Q: How does a small helical protein grip a surface where greasy side chains lie among acidic, basic and polar ones? It has to cover the former without stranding the latter away from water. The target here is a DUF1871 domain-containing protein from Hymenobacter.

Target sequence: MVTLTEHLFTQVNAVLAEWNPIGVPDGPAQDEYQPYVAIVVETWNRSRDVEAALVWVYTQPLGYDINPAFSRATRRFASQLNQLLQAQEGA

Starting minibinder: QSPAEIEAERYQEQKQREQLLAFLRTLEEKAKDDPRKLARVRRGIAPYLAFIDEGGYEKALELAAQ

In silico complex, binder last:
């Protein structure tokens, strides 16, 4: 289980900004997904299935439909989040 | 899974929810003097509450299984 600190928030937000599934420009991307950091952390602490959190964010608050390109990118960035969050549980 | 294990899990989930919501409220307080940042933080609170309180987590697991 991880605790959401400002440092972890910044790290998770950076991965979400790189994920950038709606394709906003890089500057705005640093801000667009900040609202969803707590959802990623909550999902990690409950089930470790952060991919599910990313799918929920894309389809529900953002309102898009799943497609194969989205799924491939989301699996990759979920793997990055898994590595980040796993490392945090040791700290 | 025993009843005691289920109750312990629910307690830990409740404590985590309280911590995460408290963190979001501190971001809200820090953003009070920047209207754009404040609006962004507030836009995150409602989705988080829907996710934890209104079945969003369970729906996320269903959507990911498709």
């Amino acid at each position: 289980m991880v605790t959401l600190t400002e440092h972890l928030f910044t790290q998770v937000n950076a991965v979400l900004a790189e994920w950038n599934p709606i394709g906003v420009p890089d500057g705005p991307a640093q801000d667009e997904y900040q609202p969803y950091v707590a959802i990623v952390v909550e999902t990690w602490n409950r089930s470790r299935d952060v991919e599910a959190a990313l799918v929920w964010v894309y389809t529900q608050p953002l309102g898009y439909d799943i497609n194969p390109a989205f799924s491939r990118a989301t699996r990759r960035f979920a793997s990055q989040l898994n590595q980040l969050l796993q490392a945090q549980e040791g700290a | 899974q025993s009843p005691a294990e289920i109750e312990a899990e629910r307690y830990q989930e409740q404590k985590q929810r309280e911590q995460l919501l408290a963190f979001l409220r501190t971001l809200e307080e820090k953003a009070k003097d920047d209207p754009r940042k404040l609006a962004r933080v507030r836009r995150g609170i409602a989705p988080y509450l829907a996710f934890i309180d209104e079945g969003g987590y369970e729906k996320a697991l269903e959507l990911a299984a498709q």

A: All structures and binding changes here are computed, not measured. Each design makes swaps in the binder and is compared with the reference, the best design so far.

Q: Phe23, in the binder's first helix, rests on target Leu4, Thr5, Glu6 and Phe9. Arg40, in its second, touches target Gln34 and pairs with Asp31. Is Phe23Lys with Arg40Tyr a stronger binder?

A: No, it is predicted to be far weaker, with no reliable pose. Losing the aromatic packing, the salt bridge or both could be responsible.

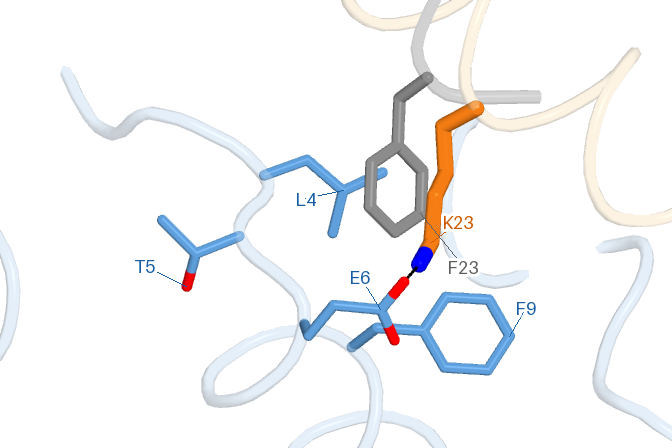
Phe23Lys beside target Leu4, Thr5, Glu6 and Phe9, with the old side chain gray, the new orange and target residues blue. The close-ups each come from a single predicted structure, whose polar contacts are dashed; the text follows the consensus of the predictions, so the two can differ.

Q: Lys59, in the third helix, lies against target Gln60 and hydrogen-bonds to it. Does Lys59Phe lose or gain affinity?

A: It loses much of its predicted affinity, and its placement is uncertain. A phenyl ring cannot make that hydrogen bond, which may contribute.

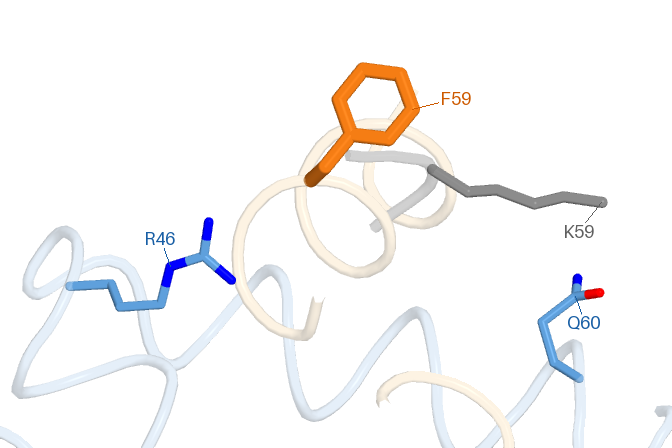
Lys59Phe, overlaid on the earlier pose, with target Arg46 and Gln60.

Q: Leu27, in the first helix, leans on target Phe9. Does Leu27Gln weaken or strengthen the association?

A: It strengthens the modelled association and becomes the reference. Gln27 hydrogen-bonds to target Glu6, so an amide seems to suit this acidic neighbor.

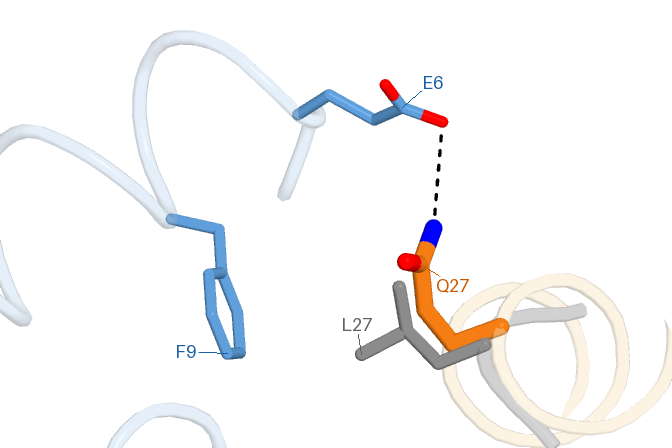
Leu27Gln with target Glu6 and Phe9.

Q: Phe23 covers target Leu4, Thr5, Glu6 and Phe9, while third-helix Glu58 forms a salt bridge with target Arg46. Does Phe23Met with Glu58Tyr do anything to binding?

A: Yes, it greatly weakens predicted binding, leaving no trustworthy pose. Methionine is greasy but lacks a flat ring, and tyrosine lacks the charge; either could matter.

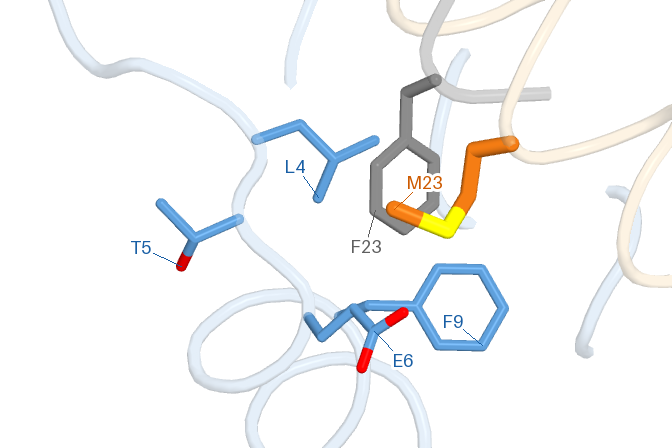
Phe23Met with target Leu4, Thr5, Glu6 and Phe9.

Q: Tyr48, in the second helix, sits against target Ala38 and Glu42, hydrogen-bonding to the latter. Does Tyr48Asn bring stronger binding?

A: No, computed binding weakens. Asn48 touches target Ile39 and hydrogen-bonds to the backbone of target Pro35, apparently too little to replace the ring and its hydroxyl.

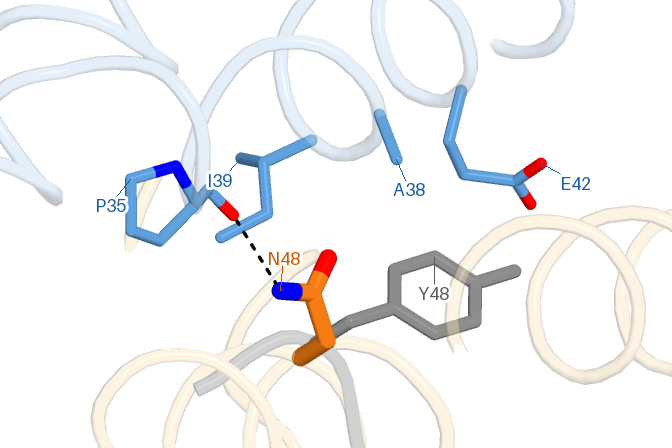
Tyr48Asn with target Pro35, Ala38, Ile39 and Glu42.

Q: Might Phe23Thr alone, taking the ring off target Leu4, Thr5, Glu6 and Phe9, be expected to bind more poorly?

A: Yes, poorer binding is expected. Thr23 reaches only target Leu4, and the hydrogen bonds from binder Gln27 and Tyr48 disappear. The broad ring probably helps seat other parts of the interface.

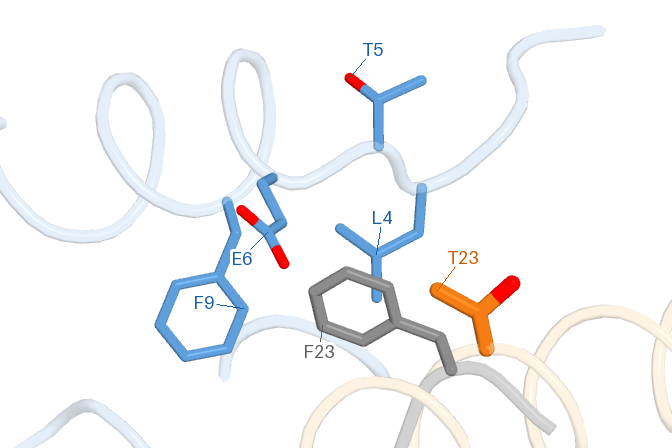
Phe23Thr with target Leu4, Thr5, Glu6 and Phe9.

Q: Gln27 hydrogen-bonds to target Glu6. Is Gln27Tyr a stronger binder?

A: No, it is predicted to be much weaker and cannot be placed reliably. Tyrosine may be too bulky for a spot that accepts leucine and glutamine.

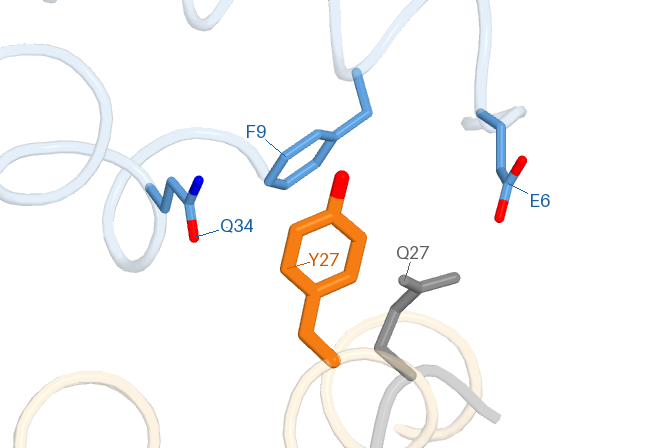
Gln27Tyr with target Glu6, Phe9 and Gln34.

Q: Gly44, in the second helix, only grazes target Pro35. Does Gly44Thr lose or gain affinity?

A: It loses predicted affinity. The pose is uncertain, but a branched side chain may obstruct the close approach that glycine allows.

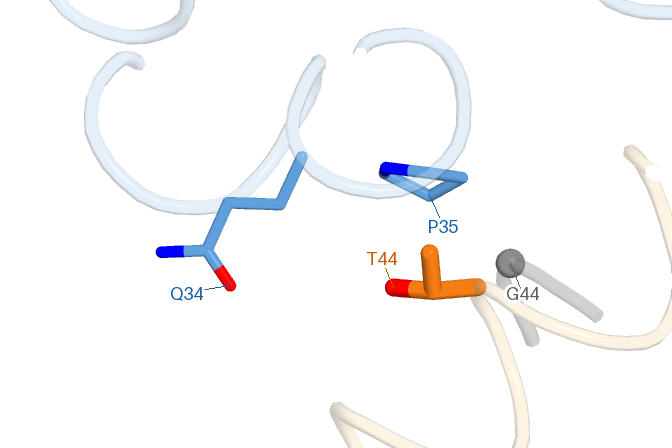
Gly44Thr with target Gln34 and Pro35.

Q: Gln16, in the first helix, touches target Asn45 and hydrogen-bonds to the backbone of target Glu42. Does Gln16Ser weaken or strengthen the association?

A: It greatly strengthens the modelled association and is carried forward. Ser16 touches target Met1 and hydrogen-bonds to target Asn45, while binder Gln19 gains packing and a backbone hydrogen bond at target Leu4. A shorter side chain may let the helix settle closer.

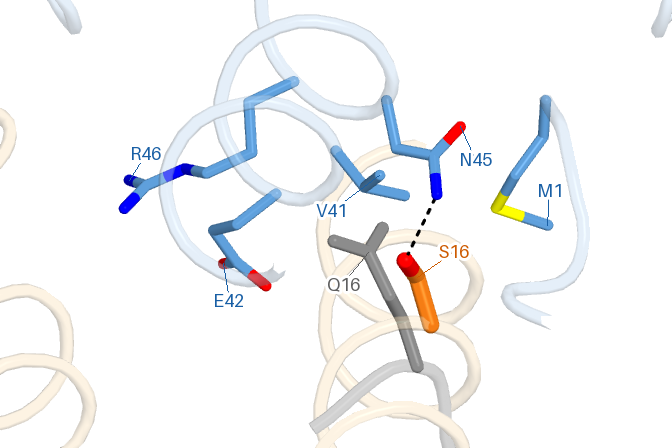
Gln16Ser with target Met1, Val41, Glu42, Asn45 and Arg46.

Q: Glu13, in the first helix, now lies against target Arg46. Does Glu13Asp do anything to binding?

A: Not really; it is predicted to be neutral, so the reference stays. Asp13 forms a salt bridge with that arginine, but contacts lost elsewhere may offset it.

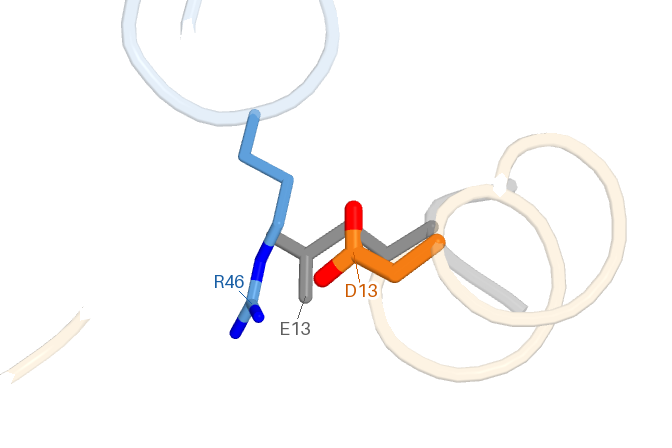
Glu13Asp with target Arg46.

Q: Does Glu13Tyr, at that same contact with target Arg46, bring stronger binding?

A: No, computed binding roughly matches the reference, which stays. Tyr13 touches target Met1 and Arg46, while binder Ser16 and Gln19 lose some packing. A negative charge seems dispensable here.

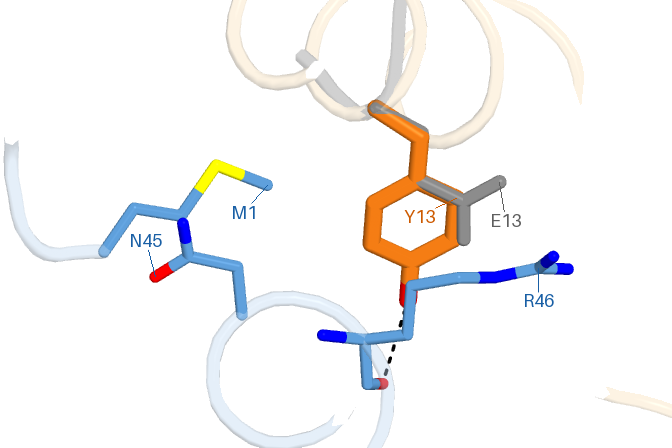
Glu13Tyr with target Met1, Asn45 and Arg46.

Q: Binder Gln19 touches target Thr3 and Leu4, hydrogen-bonding to the latter's backbone. Might Gln19Glu bind more poorly?

A: Yes, far poorer binding is expected. Glu19 scarcely reaches target Thr3, and binder Gly56 loses its backbone hydrogen bond to target Trp56. Unlike an amide, a carboxylate cannot donate a hydrogen bond and is very costly to bury, which may explain the drop.

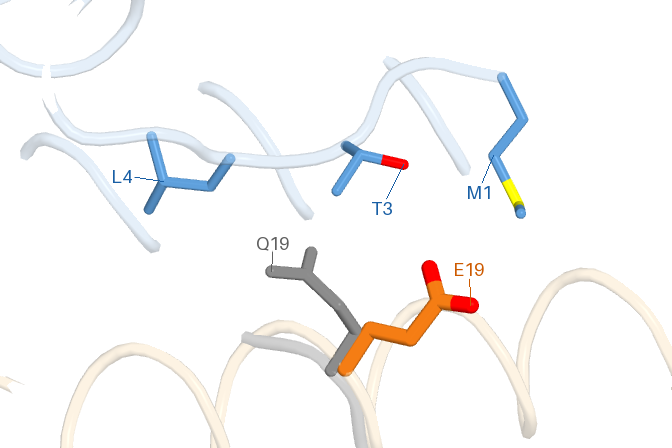
Gln19Glu with target Met1, Thr3 and Leu4.

Q: First-helix Leu24 touches target Ala38. Binder Tyr48 covers target Ala38 and Ile39 and hydrogen-bonds to Glu42. Is Leu24Lys with Tyr48Pro a stronger binder?

A: No, it is predicted to be far weaker, with no dependable pose. Lysine brings charge to a greasy contact and proline can disrupt a helix, but their effects cannot be separated.

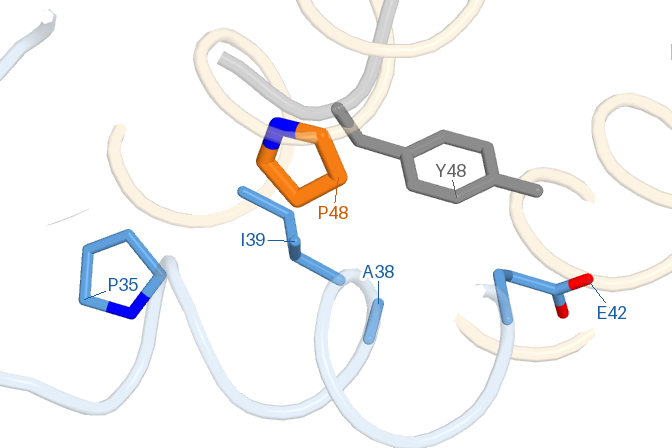
Tyr48Pro with target Pro35, Ala38, Ile39 and Glu42.

Q: Leu63, in the third helix, rests on target Val55. Does Leu63Ala lose or gain affinity?

A: It loses a great deal of predicted affinity. Ala63 hardly reaches that valine, and binder Leu24, Arg40 and Ile52 lose contacts too. Leucine's length may brace the wider interface.

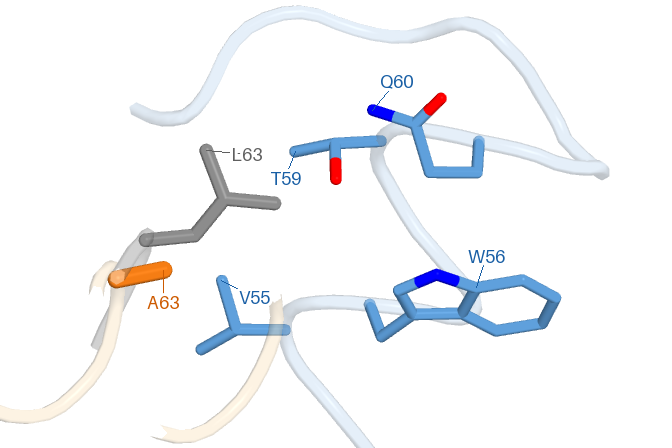
Leu63Ala with target Val55, Trp56, Thr59 and Gln60.

Q: Arg17, in the first helix, forms a salt bridge with target Glu42 but sits near the like charge of target Arg46. Does Arg17Gly weaken or strengthen the association?

A: It weakens the modelled association. Gly17 only brushes target Glu42, which gains a hydrogen bond from binder Ser16 but loses the one from Tyr48. The salt bridge probably outweighs the repulsion, and glycine may also loosen the helix.

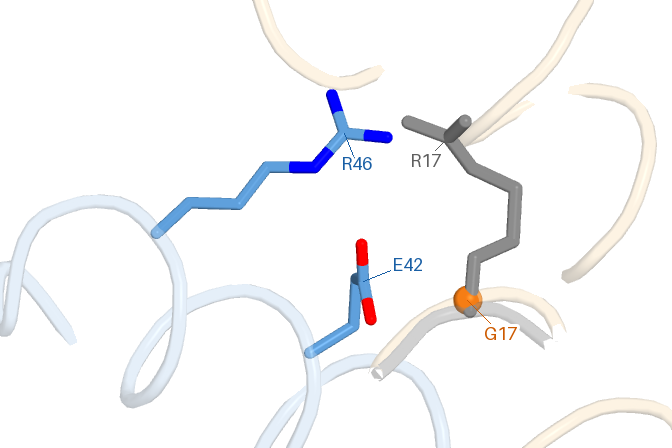
Arg17Gly with target Glu42 and Arg46.

Q: Does Tyr48Ile, replacing the ring that meets target Ala38, Ile39 and Glu42, do anything to binding?

A: Yes, it sharply weakens predicted binding, and no clear pose emerges. With asparagine also falling short, the site seems to favor tyrosine's combination of ring and hydroxyl.

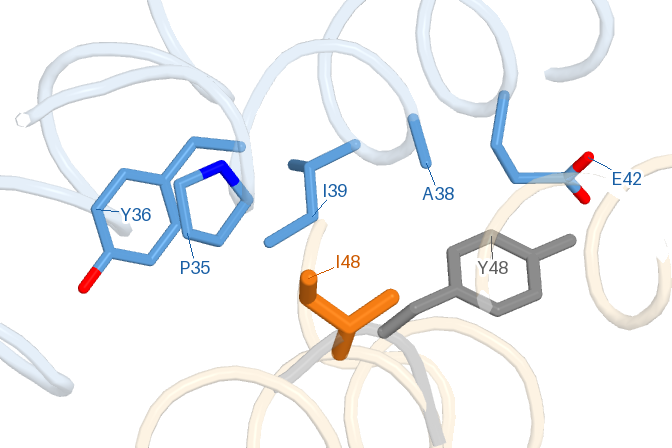
Tyr48Ile with target Pro35, Tyr36, Ala38, Ile39 and Glu42.

Q: Tyr57, in the third helix, lies on target Thr43, Arg46 and Ser47, hydrogen-bonding to the serine. Does Tyr57Phe bring stronger binding?

A: Yes, stronger binding is predicted, and this becomes the reference. Phe57 keeps the packing without the hydrogen bond. Perhaps that bond does not repay the cost of taking the hydroxyl out of water.

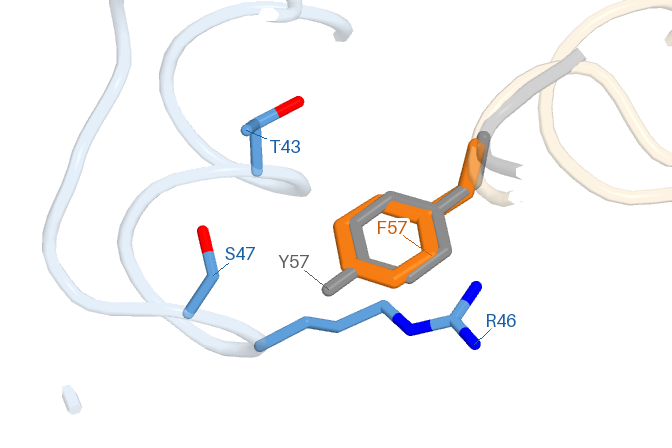
Tyr57Phe with target Thr43, Arg46 and Ser47.

Q: Glu13 touches target Arg46, and first-helix Leu20 nestles among target Leu4, Ala38, Val41 and Glu42. Might Glu13Asp with Leu20Thr bind more poorly?

A: No, it is expected to bind better, and both swaps are kept. Asp13 touches target Arg46 but nears the like charge of target Glu42. Thr20 makes only glancing contact, and binder Ser16 moves its hydrogen bond from target Asn45 to Glu42. These contacts do not readily explain the gain. Glu13Asp alone is neutral in an earlier reference, but Leu20Thr is untested alone, so the credit stays with the pair.

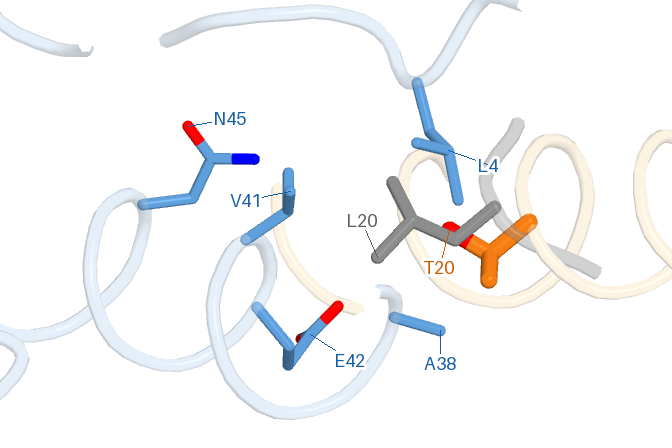
Leu20Thr with target Leu4, Ala38, Val41, Glu42 and Asn45.

Q: Binder Arg40 runs along target Asp31, Gln34 and Pro35, forming a salt bridge with the aspartate. Is Arg40Phe a stronger binder?

A: No, it is predicted to be weaker. Phe40 touches only target Asp31. Binder Arg43 gains a salt bridge and a backbone hydrogen bond with target Glu32, but these apparently do not cover the loss.

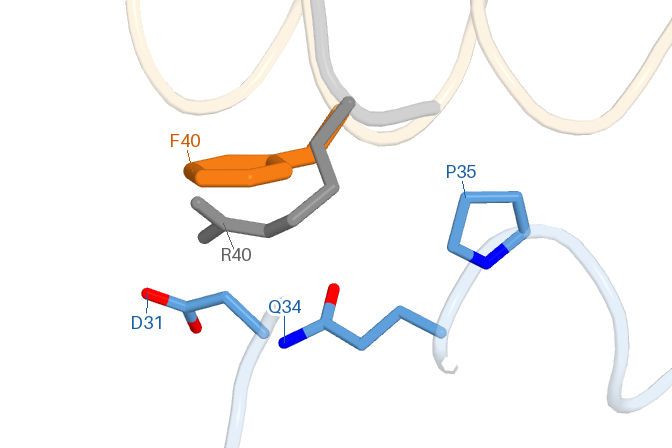
Arg40Phe with target Asp31, Gln34 and Pro35.

Q: Which design is best overall?

A: The one carrying Glu13Asp, Gln16Ser, Leu20Thr, Leu27Gln and Tyr57Phe, which is predicted to bind far better than the start and has a confidently modelled interface.

Its sequence: QSPAEIEAERYQDQKSREQTLAFLRTQEEKAKDDPRKLARVRRGIAPYLAFIDEGGFEKALELAAQ

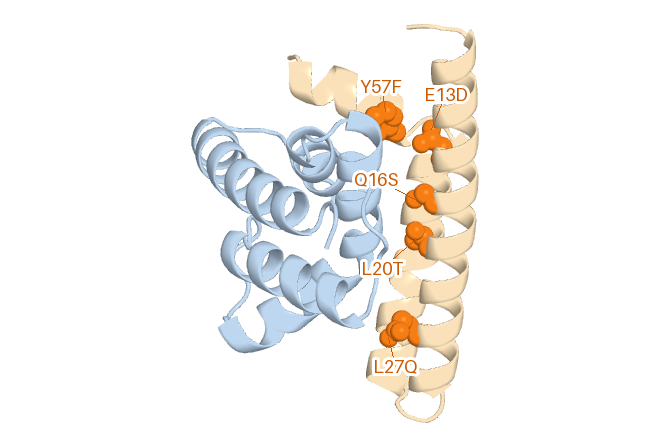
The final complex, with the target pale blue, the binder pale orange and side chains that differ from the start as orange spheres.

Q: What does this target want from a binder?

A: The predictions favor large side chains for packing: Phe23 over target Leu4 and Phe9, Tyr48 across target Ala38, Ile39 and Glu42, Phe57 against target Thr43 and Arg46, and Leu63 near target Val55 and Gln60. Binder Phe51 and Ala60 also cover target Trp56, though no swap tests them.

Around these, they favor matched polar partners: a small Ser16, neutral amides at 19 and 27, Arg17 and Arg40 facing target acids, and Lys59 at target Gln60. Binder position 13 is tolerant, and threonine at 20 is favored alongside Asp13.

They argue against shrinking Phe23, Tyr48 or Leu63, making position 19 acidic, enlarging Gly44 to threonine, or putting aromatic rings in place of the binder's polar contacts at 27, 40 and 59.